# A helical minibinder against PyrR, swap by swap

An arginine on one of the target's helices stands out in a site otherwise rich in isoleucine, valine, proline and phenylalanine, mostly from loops. The target is the bifunctional protein PyrR from Endomicrobiia, and the binder is a 75-residue minibinder.

Target sequence: MSDIILDSKSFQSAVSKISREISDNNKNIREVAIIGIQNKGVFLAKRILAEIAKLAGIGRSLIPFGTLDITLYRDDLDDLGSKIPVIKDTVIPFDTSRKNIILIDDVLYTGRTVRAALDVLMDFGRPKSIQLAVLIDRGFRELPIEAKYIGIRYQSEELIKVECKETDGVDRVTFIK

Starting binder: SLRAEVDAVVRLAKENPADLAVLRRLQALLFPLQREVVAGKLTAEEADELRDEIDYHIDLTIREIRRAMRERAAQ

This is the structural model for those sequences.
Amino acid sequence: MSDIILDSKSFQSAVSKISREISDNNKNIREVAIIGIQNKGVFLAKRILAEIAKLAGIGRSLIPFGTLDITLYRDDLDDLGSKIPVIKDTVIPFDTSRKNIILIDDVLYTGRTVRAALDVLMDFGRPKSIQLAVLIDRGFRELPIEAKYIGIRYQSEELIKVECKETDGVDRVTFIK
Amino acid sequence: SLRAEVDAVVRLAKENPADLAVLRRLQALLFPLQREVVAGKLTAEEADELRDEIDYHIDLTIREIRRAMRERAAQ
């Protein structure tokens, strides 16, 4: 209990808040496309897609959706991929040009993951804009990068763990340790 | 038809659960799906159902590939 930053209810509330804010700031839904950063960002992005489509009264498929894997560009020192080959799972099956891209990740930390994602996205076309959404802004930026949509701000030197039903059986955010 | 293509690749994924080439074929289905959505050839319900089925098999195939690789590394 004392180790929980977001329980299942507040996790869902944060996702709904992000979804409403995106919808409010992007009235022309036909110009919106959603891209999740693997892995947890993709699970969040699918939920946000569903909520935005519902708010707009349209089918999810009418909003272009893609996934982005930046494993080679991560600053994660605990990459176990040296023993298990890295599977790249980047699939962007639409033209990103002239779209307002909603880029979604679970945690904003140093900004290095987002910088890598931006570099990759520029290879796919020239979007009209890229708007960053994160479940948690953890602070401790090393780059001049900020999210436009933030579920919760929680600055801590301790490591955090984001858990999603899809892989962990529960939606929550906790401290590691 | 797109449904027929999806069915064929899904069958391959069921028969070859940890196959990277099959994973790439599953991912490739998203391109013609998007084209048919843009062209208005699918109802919203049809498009959503096809996307969900393709995504399900992509996710399952990735998990099975990772499981197989971990088992090989362990023994």

All structures and changes in binding described here were computed, and none was measured.

At the start, the binder's second helix laid Leu30 and Phe31 against target Pro93, while its Gln27 hydrogen-bonded to target Asp89. From the binder's third helix, Asp48 and Asp52 met the target's Arg60 and Ser61 region, and Ile65, Met69 and Arg70 lined the target loop from Ile84 to Ile87.

## Trial 1: p.Leu33Phe

For the p.Leu33Phe variant, predicted affinity rose relative to the starting design. Leu33, on the binder's second helix, had made no steady contact, whereas phenylalanine rested against target Ser61, and binder Asp48 gained a hydrogen bond to the backbone of target Arg60. The larger ring probably spanned a gap that leucine could not. This variant became the running best.

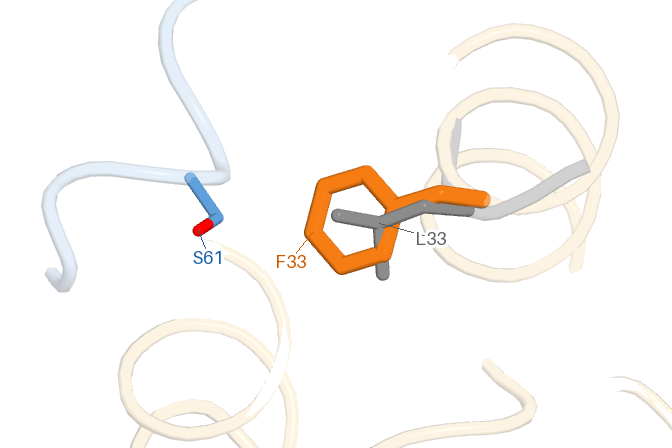
The p.Leu33Phe swap, with the old side chain in gray, the new one in orange and target Ser61 in blue. In every panel, a dashed line is a polar contact in that particular model; the description keeps to bonds found in a majority of the models.

## Trial 2: p.Gln27Lys/p.Phe33Leu

The p.Gln27Lys/p.Phe33Leu pair yielded a binder predicted to grip far less firmly than the running best. Lys27 kept glutamine's contact with target Val91 and hydrogen-bonded to the backbone of target Lys88, but Leu33 let go of target Ser61. Binder Asp59 also came close to the like-charged target Asp89. Losing the phenylalanine presumably explained some of the drop, leaving the lysine's share uncertain.

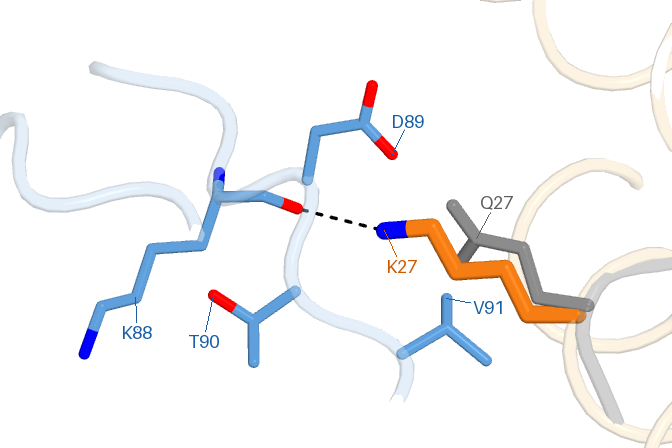
The p.Gln27Lys swap beside target Lys88, Asp89, Thr90 and Val91.

## Trial 3: p.Arg51Ile

Here p.Arg51Ile was examined, and predicted binding was greatly diminished. Arg51, on the binder's third helix, had only grazed target Ser61 and Phe65, yet with isoleucine the binder could not be placed reliably on the target. Such light contacts did not explain so large a loss.

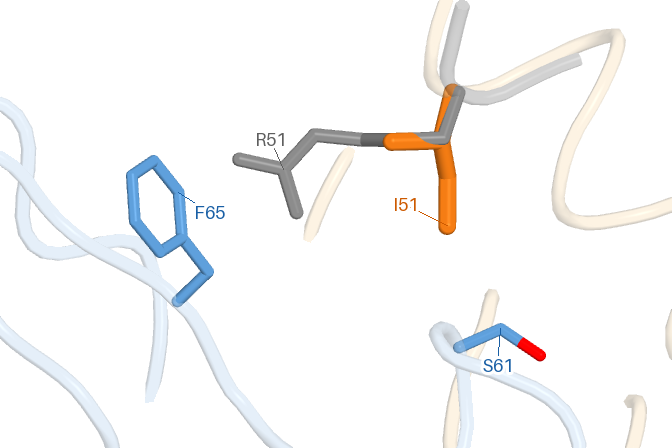
The p.Arg51Ile swap with target Ser61 and Phe65.

## Trial 4: p.Leu30Val/p.Phe33Leu

With p.Leu30Val/p.Phe33Leu in place, the binder was predicted to underperform the running best by a wide margin. Binder Leu30 had rested on target Pro93 and binder Phe33 on target Ser61, and without them no dependable complex emerged. Since the starting design had docked with Leu33, suspicion fell on the valine, which is shorter than leucine and less comfortable in a helix.

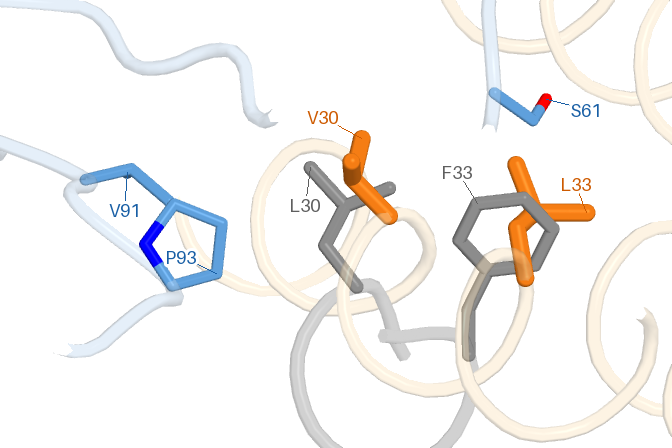
The p.Leu30Val/p.Phe33Leu swaps with target Ser61, Val91 and Pro93.

## Trial 5: p.Ile62Thr

The binder was modified through p.Ile62Thr, and its predicted affinity rose. Neither side chain at this third-helix position held a steady contact with the target. Elsewhere, binder Arg66 gained a salt bridge to target Asp89, while binder Met69 left target Pro85. The benefit therefore seemed indirect, perhaps a small settling of the helix around a less bulky residue. The swap was carried forward alongside Phe33.

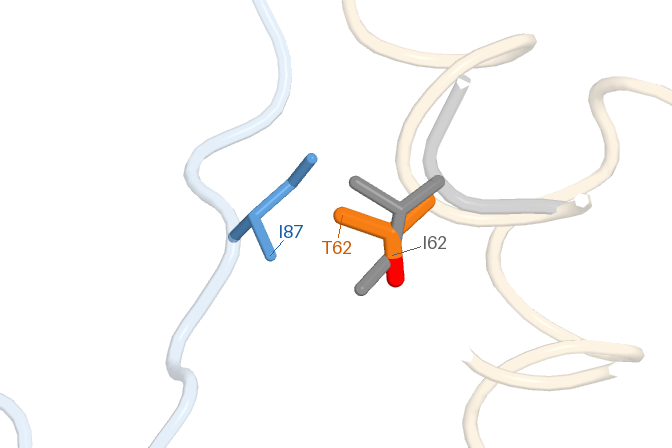
The p.Ile62Thr swap near target Ile87.

## Trial 6: p.Asp52Trp

What p.Asp52Trp did, basically, was reduce predicted binding sharply. Binder Asp52 had formed a salt bridge with target Arg60, and tryptophan found no lasting contact in its place. Binder Asp48, a helical turn away, also lost its salt bridge and backbone hydrogen bond to that arginine. A bulky neutral ring apparently unsettled the whole acidic patch.

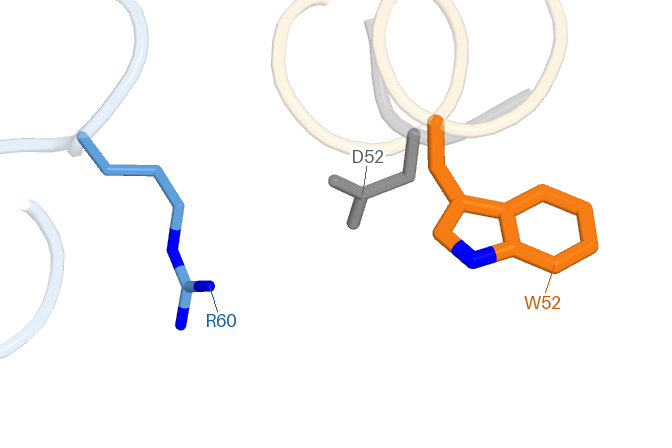
The p.Asp52Trp swap with target Arg60.

## Trial 7: p.Met69Arg

For the p.Met69Arg variant, computed affinity stayed about level with the running best. Met69, late in the binder's third helix, had lain against target Ile87. Arginine instead leaned on target Ile84 and hydrogen-bonded to the backbone of target Pro85. It looked like an even trade along the same loop, and methionine was retained.

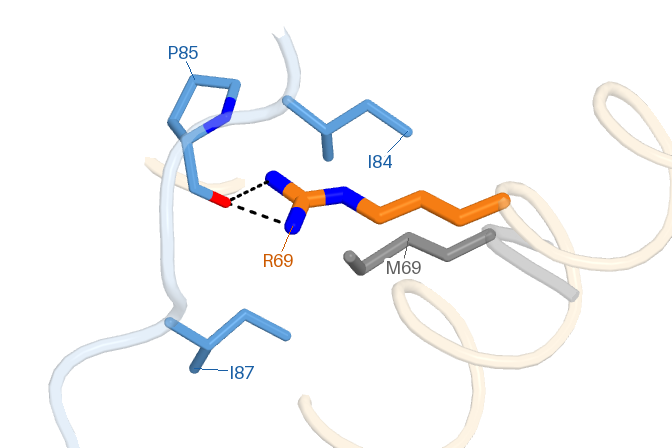
The p.Met69Arg swap with target Ile84, Pro85 and Ile87.

## Trial 8: p.Asp55Glu

The p.Asp55Glu swap yielded a binder expected to grip less firmly than the running best. Binder Asp55 had by now only brushed target Lys46, and glutamate did no more than brush target Lys46 and Phe65. Binder Phe31 picked up target Ile92, but binder Asp48 lost its salt bridge to target Arg60. With the charge unchanged, the extra length may have nudged the third helix.

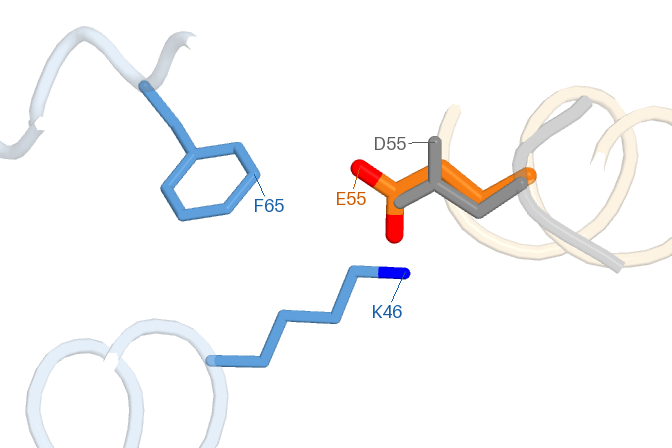
The p.Asp55Glu swap with target Lys46 and Phe65.

## Trial 9: p.Val38Glu/p.Arg66Glu

Here p.Val38Glu/p.Arg66Glu was examined, and modelled binding was enhanced. Binder Val38 had lacked a steady contact, and Glu38 just skimmed target Phe94. Binder Arg66 had paired with target Asp89, whereas Glu66 lay against target Val86 and hydrogen-bonded to the backbone of target Ile87.

Binder Leu23 and Thr62 also closed onto that isoleucine and binder Gln34 reached target Pro64, although binder Arg24 lost its bond to the backbone of target Lys88. A snugger fit along the loop plausibly accounted for the gain, but neither swap was tested alone. Both entered the running best.

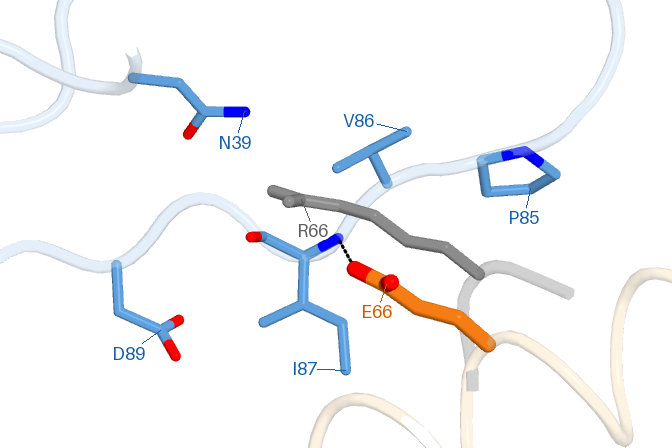
The p.Arg66Glu swap with target Asn39, Pro85, Val86, Ile87 and Asp89.

## Trial 10: p.Arg70Glu

With p.Arg70Glu in place, the binder roughly matched the running best in predicted binding. Binder Arg70 had leaned on target Ile84, while glutamate found no regular partner. Binder Arg24 gained hydrogen bonds to the target backbone at Val86 and Ile87, perhaps offsetting losses that included the bond from binder Gln27 to target Asp89. The running best kept Arg70.

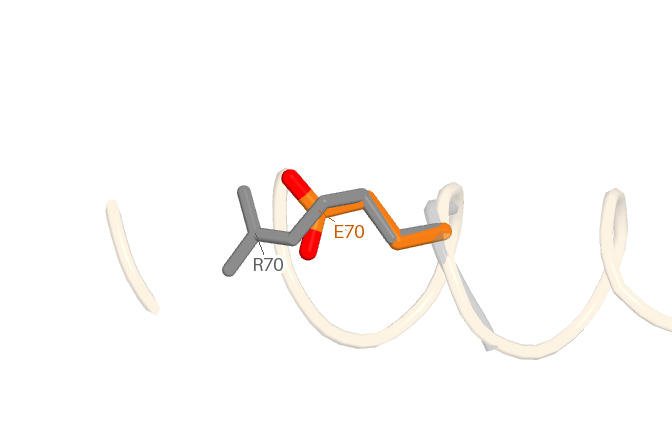
The p.Arg70Glu swap, with the old binder laid onto the new pose and no target residue near enough to draw.

## Trial 11: p.Leu20Phe

The binder was modified through p.Leu20Phe, and its computed affinity held about steady. Leu20, on the binder's second helix, had no consistent contact, while phenylalanine reached target Ile87. That residue was already flanked by binder Leu23, Thr62 and Ile65, so further cover may have added little. The swap was not kept.

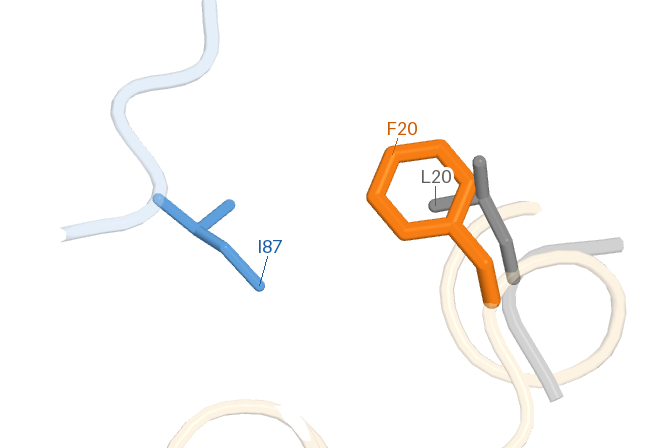
The p.Leu20Phe swap beside target Ile87.

## Trial 12: p.Leu30Ser

What p.Leu30Ser did was cut predicted binding severely. Binder Leu30 had sat against target Pro93, and with serine there was no trustworthy placement of the binder. Together with the earlier valine variant, this suggested that the proline ring needs a nonpolar partner with leucine's reach.

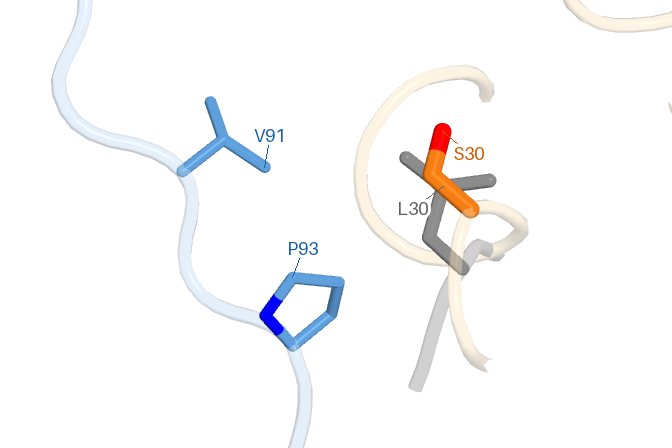
The p.Leu30Ser swap with target Val91 and Pro93.

## Trial 13: p.Phe31Asp

For the p.Phe31Asp variant, predicted affinity fell far below that of the running best. Binder Phe31 had covered target Ile92 and Pro93, whereas aspartate scarcely reached the proline. Binder Leu23, Gln27 and Gln34 lost contacts too, and a new salt bridge from binder Glu66 to target Lys88 did not compensate. A short, charged side chain was probably a poor match for this greasy patch.

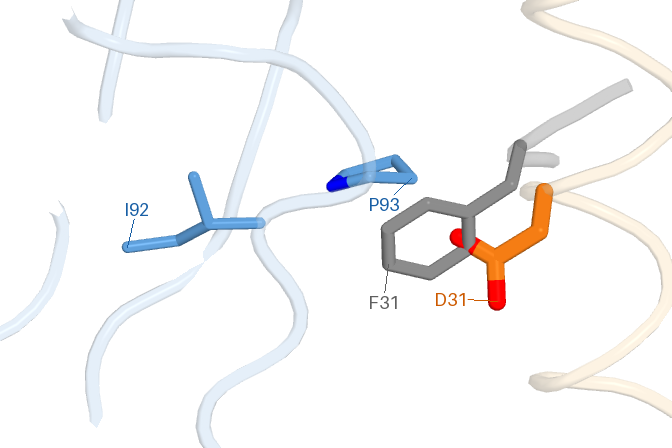
The p.Phe31Asp swap with target Ile92 and Pro93.

## Trial 14: p.Asp48Lys/p.Glu66Arg

The p.Asp48Lys/p.Glu66Arg pair yielded a binder predicted to hold the target far less firmly than the running best. Binder Asp48 had nestled against target Gly59 and Arg60, hydrogen-bonding to the Arg60 and Ser61 backbone and the serine side chain, while binder Glu66 had held target Val86 and Ile87. With both charges reversed, no reliable complex was obtained. Earlier designs had tolerated Arg66, so lysine beside target Arg60 was the likelier cause, though it was not isolated.

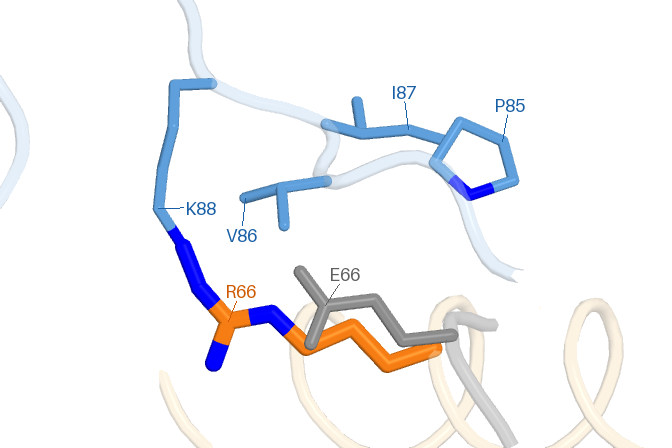
The p.Glu66Arg swap with target Pro85, Val86, Ile87 and Lys88.

## Trial 15: p.Asp52Tyr

Here p.Asp52Tyr was examined, and computed binding was diminished. Tyrosine gave up the salt bridge to target Arg60 and made no steady contact of its own. Packing shifted elsewhere, and binder Gln27 and Glu66 lost their hydrogen bonds to the target loop. As with tryptophan, an aromatic ring seemed no substitute for a negative charge.

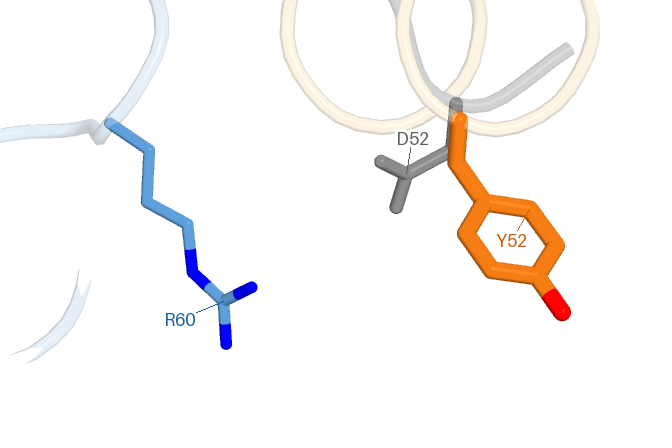
The p.Asp52Tyr swap with target Arg60.

## Trial 16: p.Leu20Trp

With p.Leu20Trp in place, the binder was predicted to perform about as well as the running best. Tryptophan reached target Ile87, as phenylalanine had and leucine had not, and the other contacts stayed as they were. Extra aromatic bulk here again appeared tolerable but unnecessary, and leucine stayed.

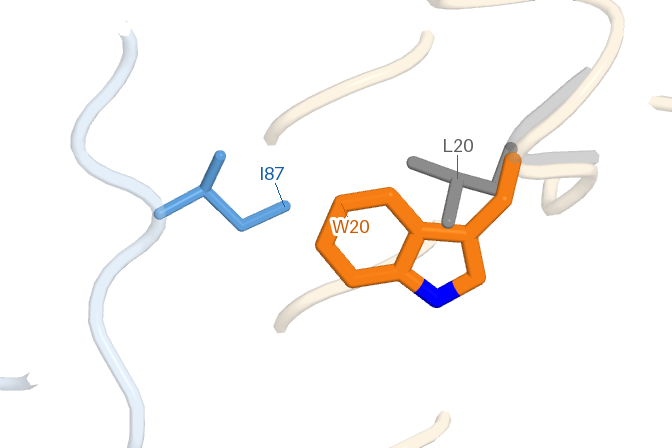
The p.Leu20Trp swap beside target Ile87.

## Trial 17: p.Asp52Gln

The binder was modified through p.Asp52Gln, and its predicted affinity fell steeply. Glutamine offered no stable contact in place of the salt bridge to target Arg60. Binder Arg24 gained a hold on the target loop, but binder Leu23, Gln27 and Gln34 lost their respective links to target Ile87, Asp89 and Pro64. Since a modest polar residue lost ground as the aromatics had, the missing charge was the most plausible common cause.

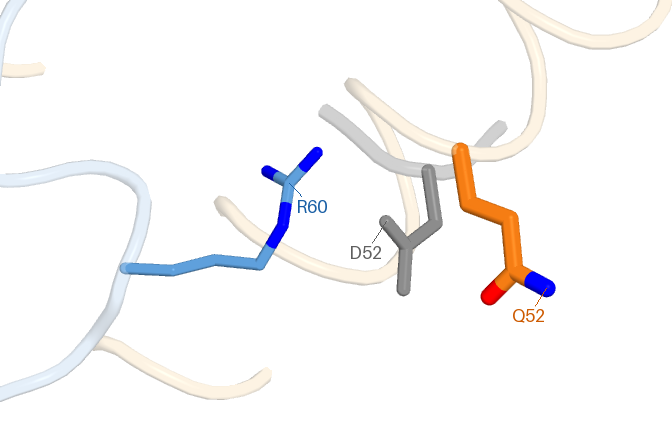
The p.Asp52Gln swap with target Arg60.

## The final design: p.Leu33Phe/p.Val38Glu/p.Ile62Thr/p.Arg66Glu

The best design overall was the variant from trial 9. It ranked far above the start in predicted binding, and its interface was modelled with confidence.

Final binder: SLRAEVDAVVRLAKENPADLAVLRRLQALLFPFQREVEAGKLTAEEADELRDEIDYHIDLTTREIERAMRERAAQ

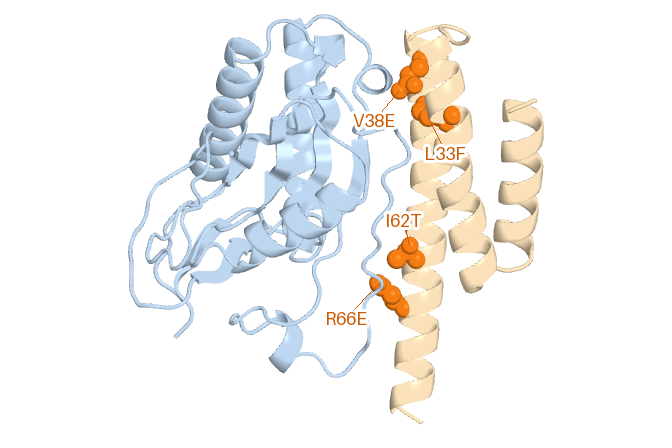
The whole final complex, with the target in pale blue, the binder in pale orange and the side chains that differ from the start as orange spheres.

## What this target wants from a binder

Around target Arg60 and Ser61, the predictions favored acidic binder residues: Asp52 for the salt bridge and Asp48 for hydrogen bonds to the backbone and the serine. They also preferred phenylalanine to leucine at binder position 33, against that serine. Over target Ile92 and Pro93, they favored the large nonpolar side chains of binder Leu30 and Phe31.

Along the rest of the loop, the favored arrangement gathered binder Leu23, Thr62 and Ile65 around target Ile87, with binder Glu66 bonding to its backbone and binder Arg24 and Gln27 engaging target Asp89. The benefit of binder Glu66 was seen only together with Glu38. Binder positions 20, 69 and 70 accepted the swaps tried without a clear gain.

The predictions argued against removing the charge at binder position 52, putting small or polar residues at 30 or 31 and, less certainly, placing lysine at 48 or 27. They also favored keeping binder Arg51 and Asp55, where swaps were costly even though both touched the target only lightly.